A nanobody against a helix-turn-helix protein from Anaerofustis stercorihominis

The nanobody covered a mostly helical surface, where isoleucines and aromatic rings lay among polar and charged side chains. This surface belonged to the target, a DNA-binding helix-turn-helix protein from Anaerofustis stercorihominis. All structures and binding effects here were computed, not measured, and may be mistaken.

Target sequence: MHAIYKSDTSLISAITKRIIRISEERKISIHSLAESSGIPPTTVYSLFDGKSQNPGIGVIYSLSRALDMKMDEFFSCDEMEELYKSELK

Starting nanobody: QVQLVESGGGLVQAGDSLRLSCAASGRTSSIFSMGWFRQAPGKERERVASIIIGIGVTDYADSVKGRFTISRDNAKRTLYLQMNTLKPEDTAVYYCAARGYDDETYWGQGTQVTVSS

This is the structural model for those sequences.
Amino acid sequence: MHAIYKSDTSLISAITKRIIRISEERKISIHSLAESSGIPPTTVYSLFDGKSQNPGIGVIYSLSRALDMKMDEFFSCDEMEELYKSELK
Amino acid sequence: QVQLVESGGGLVQAGDSLRLSCAASGRTSSIFSMGWFRQAPGKERERVASIIIGIGVTDYADSVKGRFTISRDNAKRTLYLQMNTLKPEDTAVYYCAARGYDDETYWGQGTQVTVSS
């Protein structure tokens, strides 16, 4: 019952897990996803190396569009639900 | 250009623990994720656990949650899998894997884990 919002429930954690799961299901690389979105690959990679802790909504929108997903569909996942619950403390 | 070497497998009894190690060498700068996979005889290779190297985010297959823990050491070149409360169904060849941004996946040669009841 301790610290529900510890490290694995952060926003960047939820976003990166979502991206990885979709990329595996669709068999696309992170590099290919970045190219399809029109976002420089280094900007997308910064989500995974810890340099981007609060990605801009435009980045997320461009990634979701490249996946042919609405923003609400992208965020409709277990990781985001767990993040919300962890912050109710 | 990335080499992965697993160790720590063996024969144990149900309920025992084992710790697998995976030493990574070579050009690891493009690797963003590492993980453990396993393949039992007659079955497809399945993901067991993974970690996003730069931020430490972990993920586990449902069948091992609460029993297995993935981690890496301070040198950041060795990946571990702590396997507790082992069951006969955990018997498999365990593979270390590393994934790059261009979807190039590197594999180790595997280490056998056998759990007898």
């Amino acid at each position: 019952m301790h610290a529900i919002y510890k490290s694995d429930t952060s926003l960047i954690s939820a976003i990166t897990k979502r991206i990885i799961r979709i990329s595996e299901e669709r068999k696309i690389s992170i590099h290919s996803l970045a190219e399809s979105s029109g976002i420089p690959p280094t900007t997308v990679y910064s989500l995974f190396d810890g340099k981007s802790q609060n990605p801009g909504i435009g980045v997320i929108y461009s990634l979701s569009r490249a996946l042919d997903m609405k923003m609400d569909e992208f965020f409709s996942c277990d990781e985001m639900e767990e993040l919300y619950k962890s912050e109710l403390k | 250009q990335v080499q992965l070497v697993e160790s720590g497998g063996g024969l144990v009894q149900a309920g025992d623990s084992l710790r697998l190690s995976c030493a990574a060498s070579g050009r690891t700068s493009s690797i963003f994720s590492m993980g453990w996979f396993r393949q039992a005889p007659g079955k497809e290779r399945e993901r067991v656990a993974s970690i996003i190297i730069g931020i430490g985010v972990t993920d586990y297959a449902d069948s091992v949650k609460g029993r297995f823990t993935i981690s890496r050491d301070n040198a950041k070149r060795t990946l571990y899998l702590q396997m507790n409360t082992l069951k006969p169904e955990d018997t498999a060849v365990y593979y270390c894997a590393a994934r790059g941004y261009d979807d190039e996946t590197y594999w180790g040669q595997g280490t056998q884990v056998t759990v007898s009841s």

Numbering runs sequentially along each chain, not by an antibody scheme, and residues are the nanobody's unless marked as the target's. All three binding loops met the target: CDR1 through Phe32, CDR2 through Ile52, Ile55, Val57 and Thr58, and CDR3 through Arg99, Tyr101 and Asp103. Each mutant was compared with the parent sequence, meaning the best design up to that point.

1. The first mutant had tyrosine in place of Ile55, isoleucine in place of Arg99 and valine in place of Tyr101. Ile55 and Tyr101 had both touched target Phe48, while Arg99 formed a salt bridge with target Glu24. Predicted affinity fell sharply. No reliable model of the complex emerged, and no single substitution could be blamed.

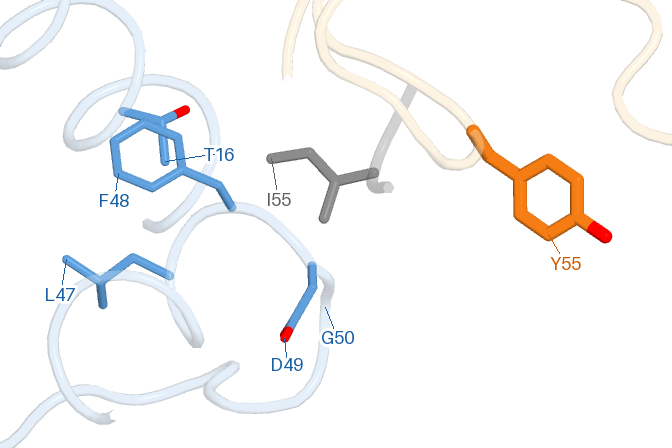
Tyrosine (orange) in place of Ile55 (gray), overlaid on the parent's pose, with target Thr16, Phe48 and Asp49 in blue. Throughout, dashed lines are the polar contacts of just the one model drawn; the discussion ignores those that don't recur across predictions.

2. Leucine in place of Phe32 came with serine in place of Gly54. Phe32 had rested against target Ile20, Ile30 and Phe48, and Gly54 had grazed target Phe48 and Asp49. Predicted binding was weaker. Serine met target Asp49, but leucine missed target Ile30 and Ile52 left target Ile20, suggesting looser hydrophobic packing.

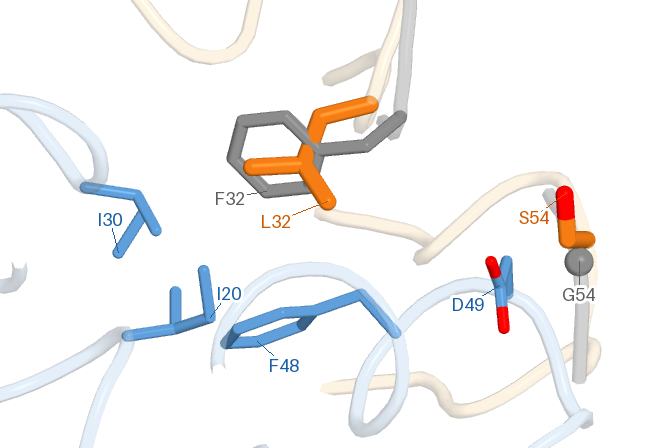
Leucine and serine in place of Phe32 and Gly54, with target Ile20, Ile30, Phe48 and Asp49.

3. Valine in place of Tyr101 was tried alone. The tyrosine had packed against target Ile30, Tyr45 and Phe48, its backbone hydrogen-bonded to that of target Ile30 and His31. Predicted binding became far weaker, and the nanobody could not be placed with confidence. Valine was probably too short to cover the ring's patch.

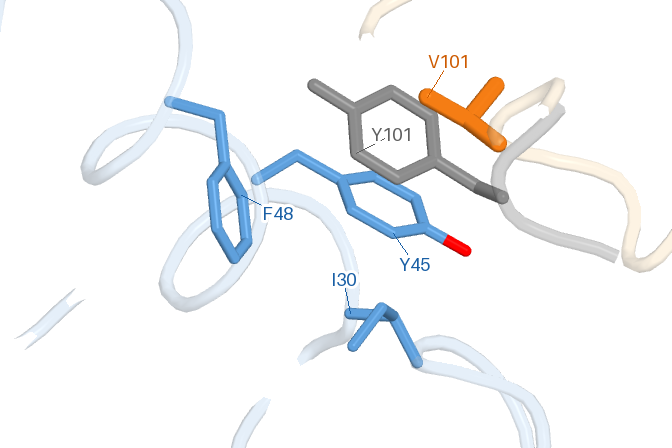
Valine in place of Tyr101, beside target Ile30, Tyr45 and Phe48.

4. Next came leucine in place of Ile55 and tryptophan in place of Arg99. Ile55 had touched target Phe48 and Asp49; Arg99, besides its salt bridge, had hydrogen-bonded to target Ser23 and the target Ile28 backbone. Predicted affinity fell steeply, leaving the contacts uncertain. Trading a positive charge for a bulky neutral ring near a glutamate was a plausible cause.

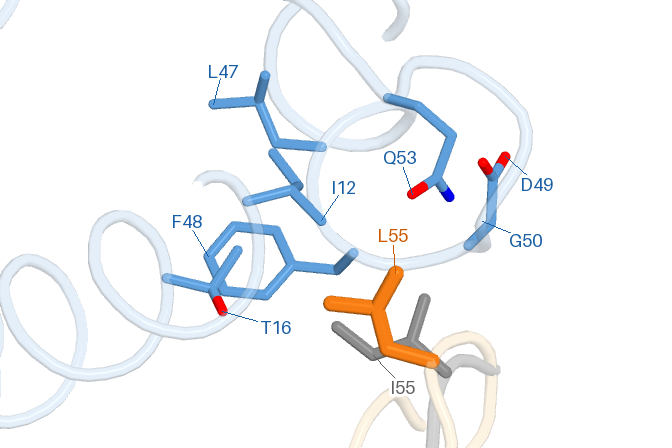
Leucine in place of Ile55, near target Ile12, Thr16 and Phe48.

5. Leucine in place of Tyr101 changed only the residue lying across target Ile30, Tyr45 and Phe48. The result was much weaker predicted binding, with no dependable structure. Hydrophobic character alone apparently could not replace a broad, flat ring.

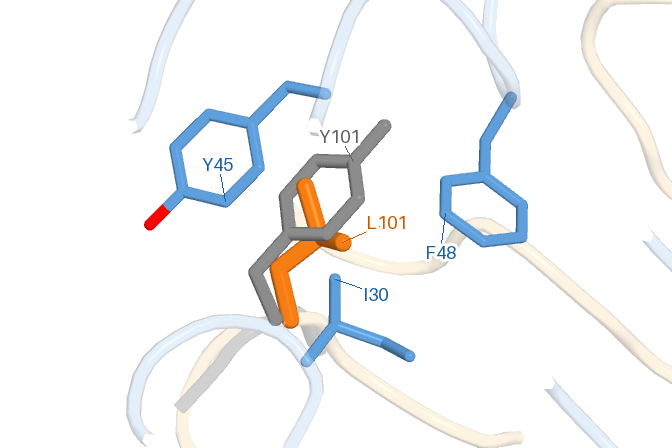
Leucine in place of Tyr101, with target Ile30, Tyr45 and Phe48.

6. This mutant put phenylalanine in place of Ile55, which had touched target Phe48 and Asp49, and asparagine in place of Asp103, which had touched target Ser29. Predicted affinity fell. The ring reached target Ile12, Leu47, Phe48 and Gly50, but Ile52 lost target Phe48. Asn103 hydrogen-bonded to the target Ile28 backbone as Arg99 let go of it, so the new contacts may have displaced useful old ones.

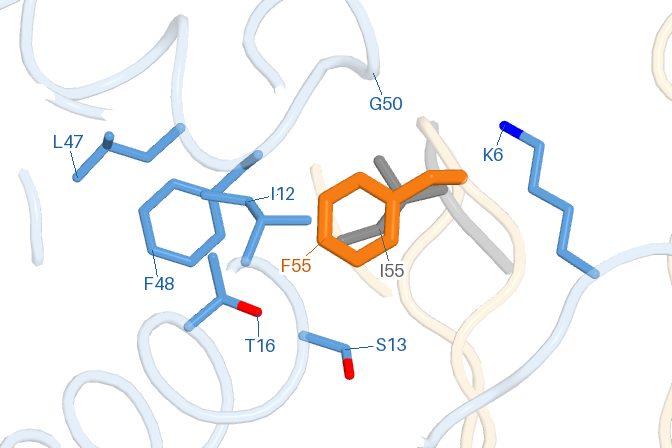
Phenylalanine in place of Ile55, among target Ile12, Leu47, Phe48 and Gly50.

7. Tyrosine in place of Phe32 joined leucine in place of Tyr101 and asparagine in place of Asp102. Both original rings had contacted target Ile30 and Phe48, while Asp102 brushed target Ser29 and His31. Predicted binding was far weaker, and the arrangement was unclear. Leu101, damaging on its own, could have been enough.

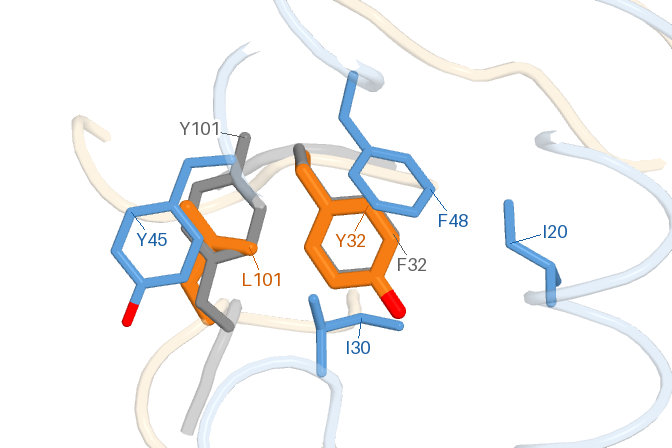
Leucine and tyrosine in place of Tyr101 and Phe32, near target Ile20, Ile30, Tyr45 and Phe48.

8. Tryptophan in place of Phe32 enlarged the ring that sat against target Ile20, Ile30 and Phe48. Predicted affinity fell. Crowding was a possible reason, though the modelled complex was too uncertain to show it.

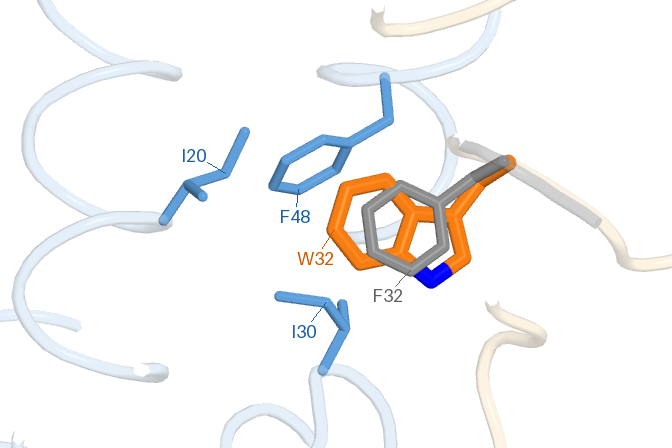
Tryptophan in place of Phe32, beside target Ile20, Ile30 and Phe48.

9. CDR2 received valine in place of Ile52, leucine in place of Ile55 and proline in place of Gly56. Ile52 had touched target Ile20 and Phe48, Ile55 target Phe48 and Asp49, and Gly56 nothing steadily. Predicted affinity was essentially unchanged, and the parent sequence stayed. Leu55 reached target Ile12, Thr16 and Phe48, but Val52 lost target Ile20 and Thr58 lost its backbone hydrogen bond to target Lys17. Gains and losses may have cancelled.

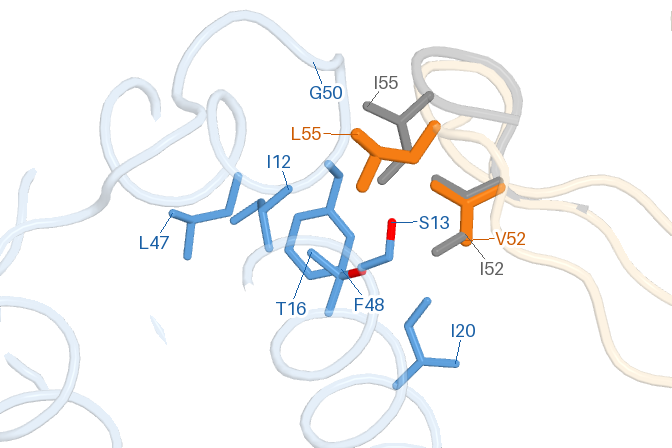
Leucine and valine in place of Ile55 and Ile52, with target Ile12, Thr16, Ile20 and Phe48.

10. Valines in place of Gly56 and Thr58 accompanied proline in place of Tyr101. Gly56 had no lasting contact, whereas backbone hydrogen bonds tied Thr58 to target Lys17 and Tyr101 to target Ile30 and His31. Predicted binding weakened greatly, with no trustworthy placement. Proline lacks both a ring of tyrosine's kind and a backbone NH, making it the likeliest cause.

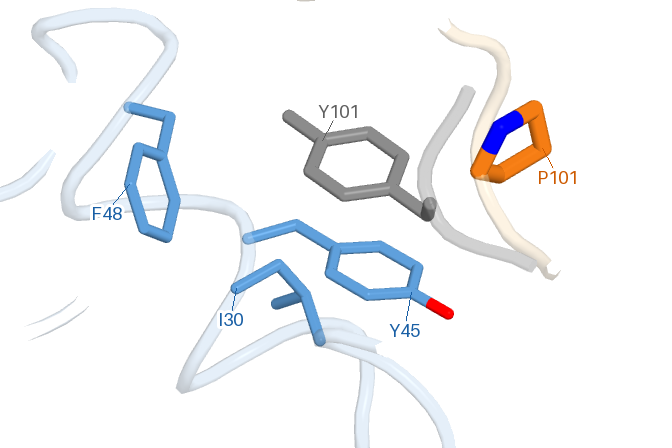
Proline in place of Tyr101, overlaid on the parent's pose beside target Ile30, Tyr45 and Phe48.

11. Isoleucine in place of Val57 added one carbon to a side chain touching target Ser13 and Lys17. Predicted binding was weaker. The new contacts could not be established, but room against this helix may have been limited.

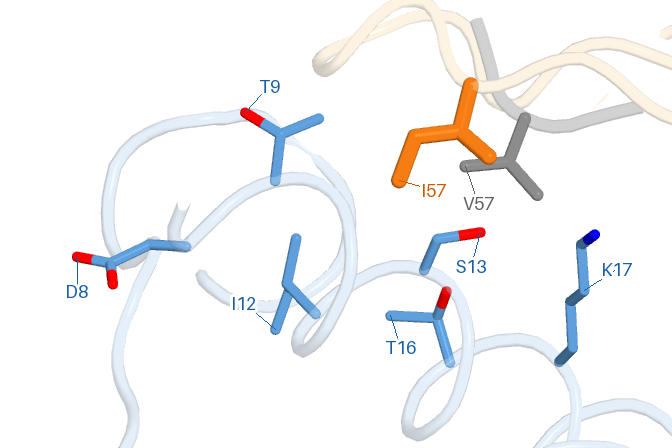
Isoleucine in place of Val57, near target Ser13, Thr16 and Lys17.

12. Methionine went in place of Ile52, which had packed against target Ile20 and Phe48. A large fall in predicted affinity followed, without a convincing structure. The longer, flexible chain perhaps fitted less snugly than branched isoleucine.

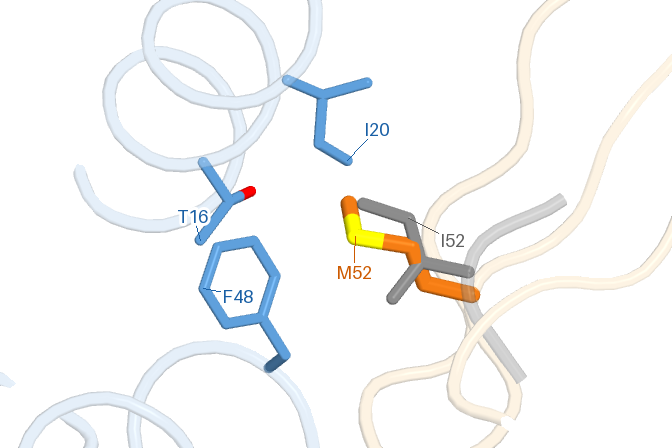
Methionine in place of Ile52, with target Thr16, Ile20 and Phe48.

13. Serine in place of Gly54, aspartate in place of Ile55 and leucine in place of Tyr101 altered three neighbours of target Phe48. Predicted binding was much weaker, and the geometry unresolved. Leu101 could explain this, although Asp55 might also have repelled target Asp49.

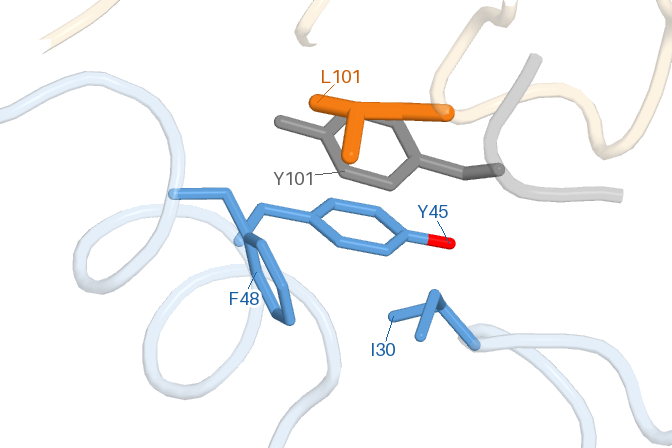
Leucine in place of Tyr101, near target Ile30, Tyr45 and Phe48.

14. Leucine was put in place of Ser33, a CDR1 residue with no consistent target contact. Predicted affinity rose, and this mutant became the parent sequence. Leu33 reached target Ile20, probably extending the hydrophobic contact that Phe32 already made there.

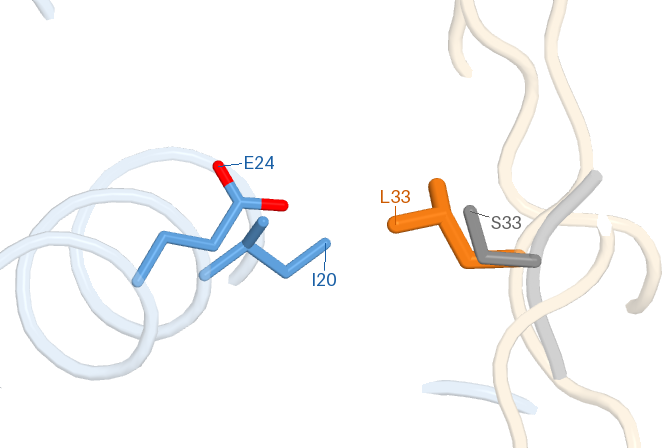
Leucine in place of Ser33, beside target Ile20 and Glu24.

15. Leucine in place of Ile55 was combined with threonine in place of Val57 and lysine in place of Gly100. In this parent, Ile55 touched target Asp49, Val57 target Ser13 and Lys17, and Gly100 nothing steadily. Predicted binding was stronger, and all three were carried forward. Leu55 settled against target Ile12, Thr16 and Phe48, while Thr57 kept valine's contacts and added a hydrogen bond to target Ser13. Either may have outweighed the loss of Thr58's bond to target Lys17; Lys100 found no lasting partner.

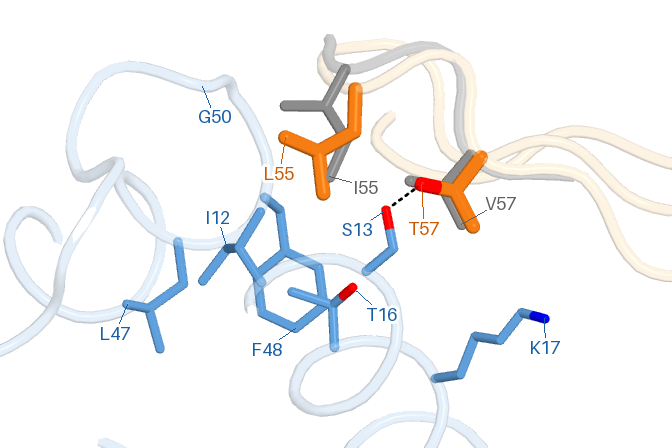
Leucine and threonine in place of Ile55 and Val57, with target Ile12, Ser13, Thr16, Lys17 and Phe48.

16. CDR3 took glycine in place of Asp103, which had leaned on target Ser29, and glutamate in place of Thr105, which had no regular contact. Predicted affinity rose, so both entered the parent sequence. Gly103 only grazed target Ser29, and Glu105 stayed free. Arg99 packed against target Glu24 but lost its hydrogen bonds to target Ser23 and Ile28. These contacts did not clearly explain the gain.

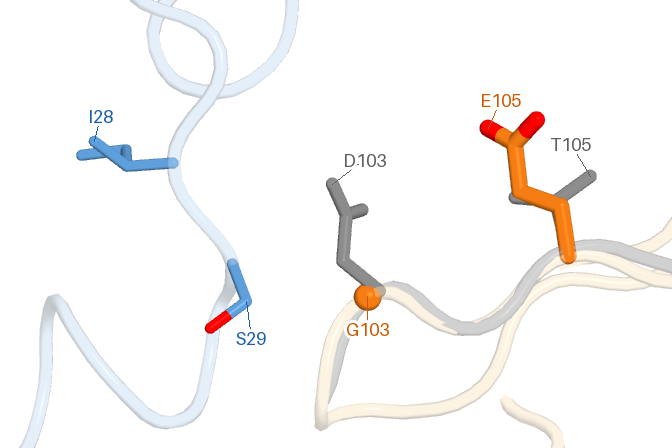
Glycine and glutamate in place of Asp103 and Thr105, with target Ile28 and Ser29.

17. Leucine in place of Asp59 was paired with histidine in place of Tyr101. Asp59 had touched target Lys17, and Tyr101, besides its earlier contacts, now hydrogen-bonded to the target Tyr45 backbone. Predicted affinity fell sharply. His101 kept the backbone pairing but lost that extra bond and the contact with target Phe48. Those losses may have outweighed additions such as Leu59 touching target Arg21 and a salt bridge from Arg47 to target Glu24.

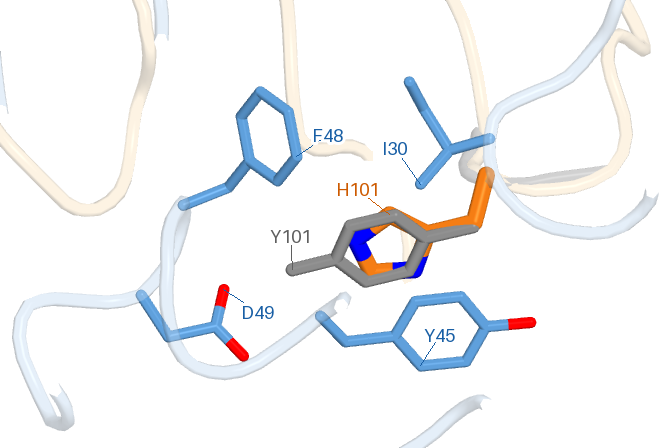
Histidine in place of Tyr101, beside target Ile30, Tyr45 and Phe48.

18. Serine in place of Gly54 came with asparagine in place of Thr57. Gly54 had skimmed target Phe48, Asp49 and Gly50, and Thr57 had engaged target Ser13 and Lys17. Predicted binding was far weaker. Ser54 met target Asp49, while Asn57 lost the hydrogen bond to target Ser13 and contact with target Lys17. Leu55 also left target Ile12, suggesting a shifted loop, although Thr58 and Arg99 regained hydrogen bonds.

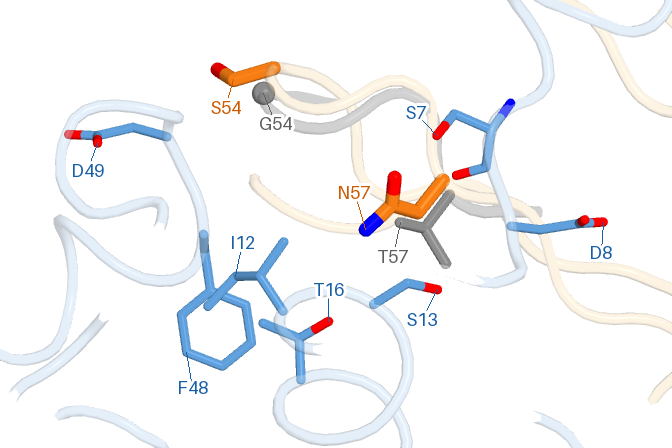
Asparagine and serine in place of Thr57 and Gly54, near target Ser13, Phe48 and Asp49.

Mutant 16 was the best overall, with far stronger predicted binding than the start. It carried Leu33, Leu55, Thr57, Lys100, Gly103 and Glu105, and its interface was modelled with confidence.

Final nanobody: QVQLVESGGGLVQAGDSLRLSCAASGRTSSIFLMGWFRQAPGKERERVASIIIGLGTTDYADSVKGRFTISRDNAKRTLYLQMNTLKPEDTAVYYCAARKYDGEEYWGQGTQVTVSS

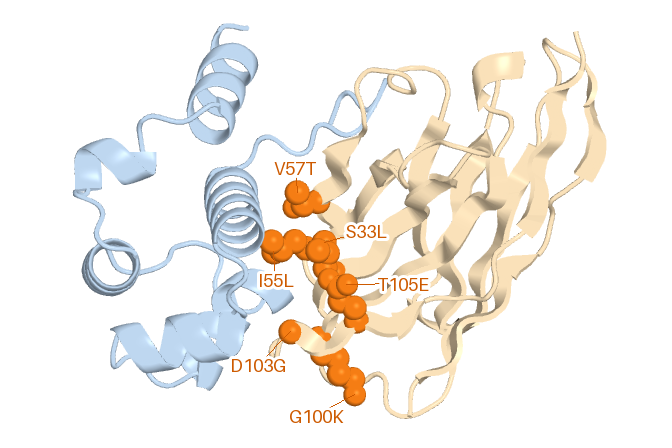
The final complex, with the target pale blue, the nanobody pale orange and the substituted side chains as orange spheres.

The predictions favored a closely fitted hydrophobic cover over target Ile20, Ile30 and Phe48: tyrosine at 101 with its backbone pairing, phenylalanine at 32, a compact branched residue at 52, and leucine at 33, the only gain isolated to one substitution. Around it they favored leucine at 55 and small, hydrogen-bonding threonine at 57, which arrived together, and arginine at 99 opposite target Glu24. They argued against replacing Tyr101 with smaller residues, enlarging the side chains at 32 or 57, and putting methionine at 52. Serine at 54 and loss of Arg99 also looked risky, though neither was tested alone.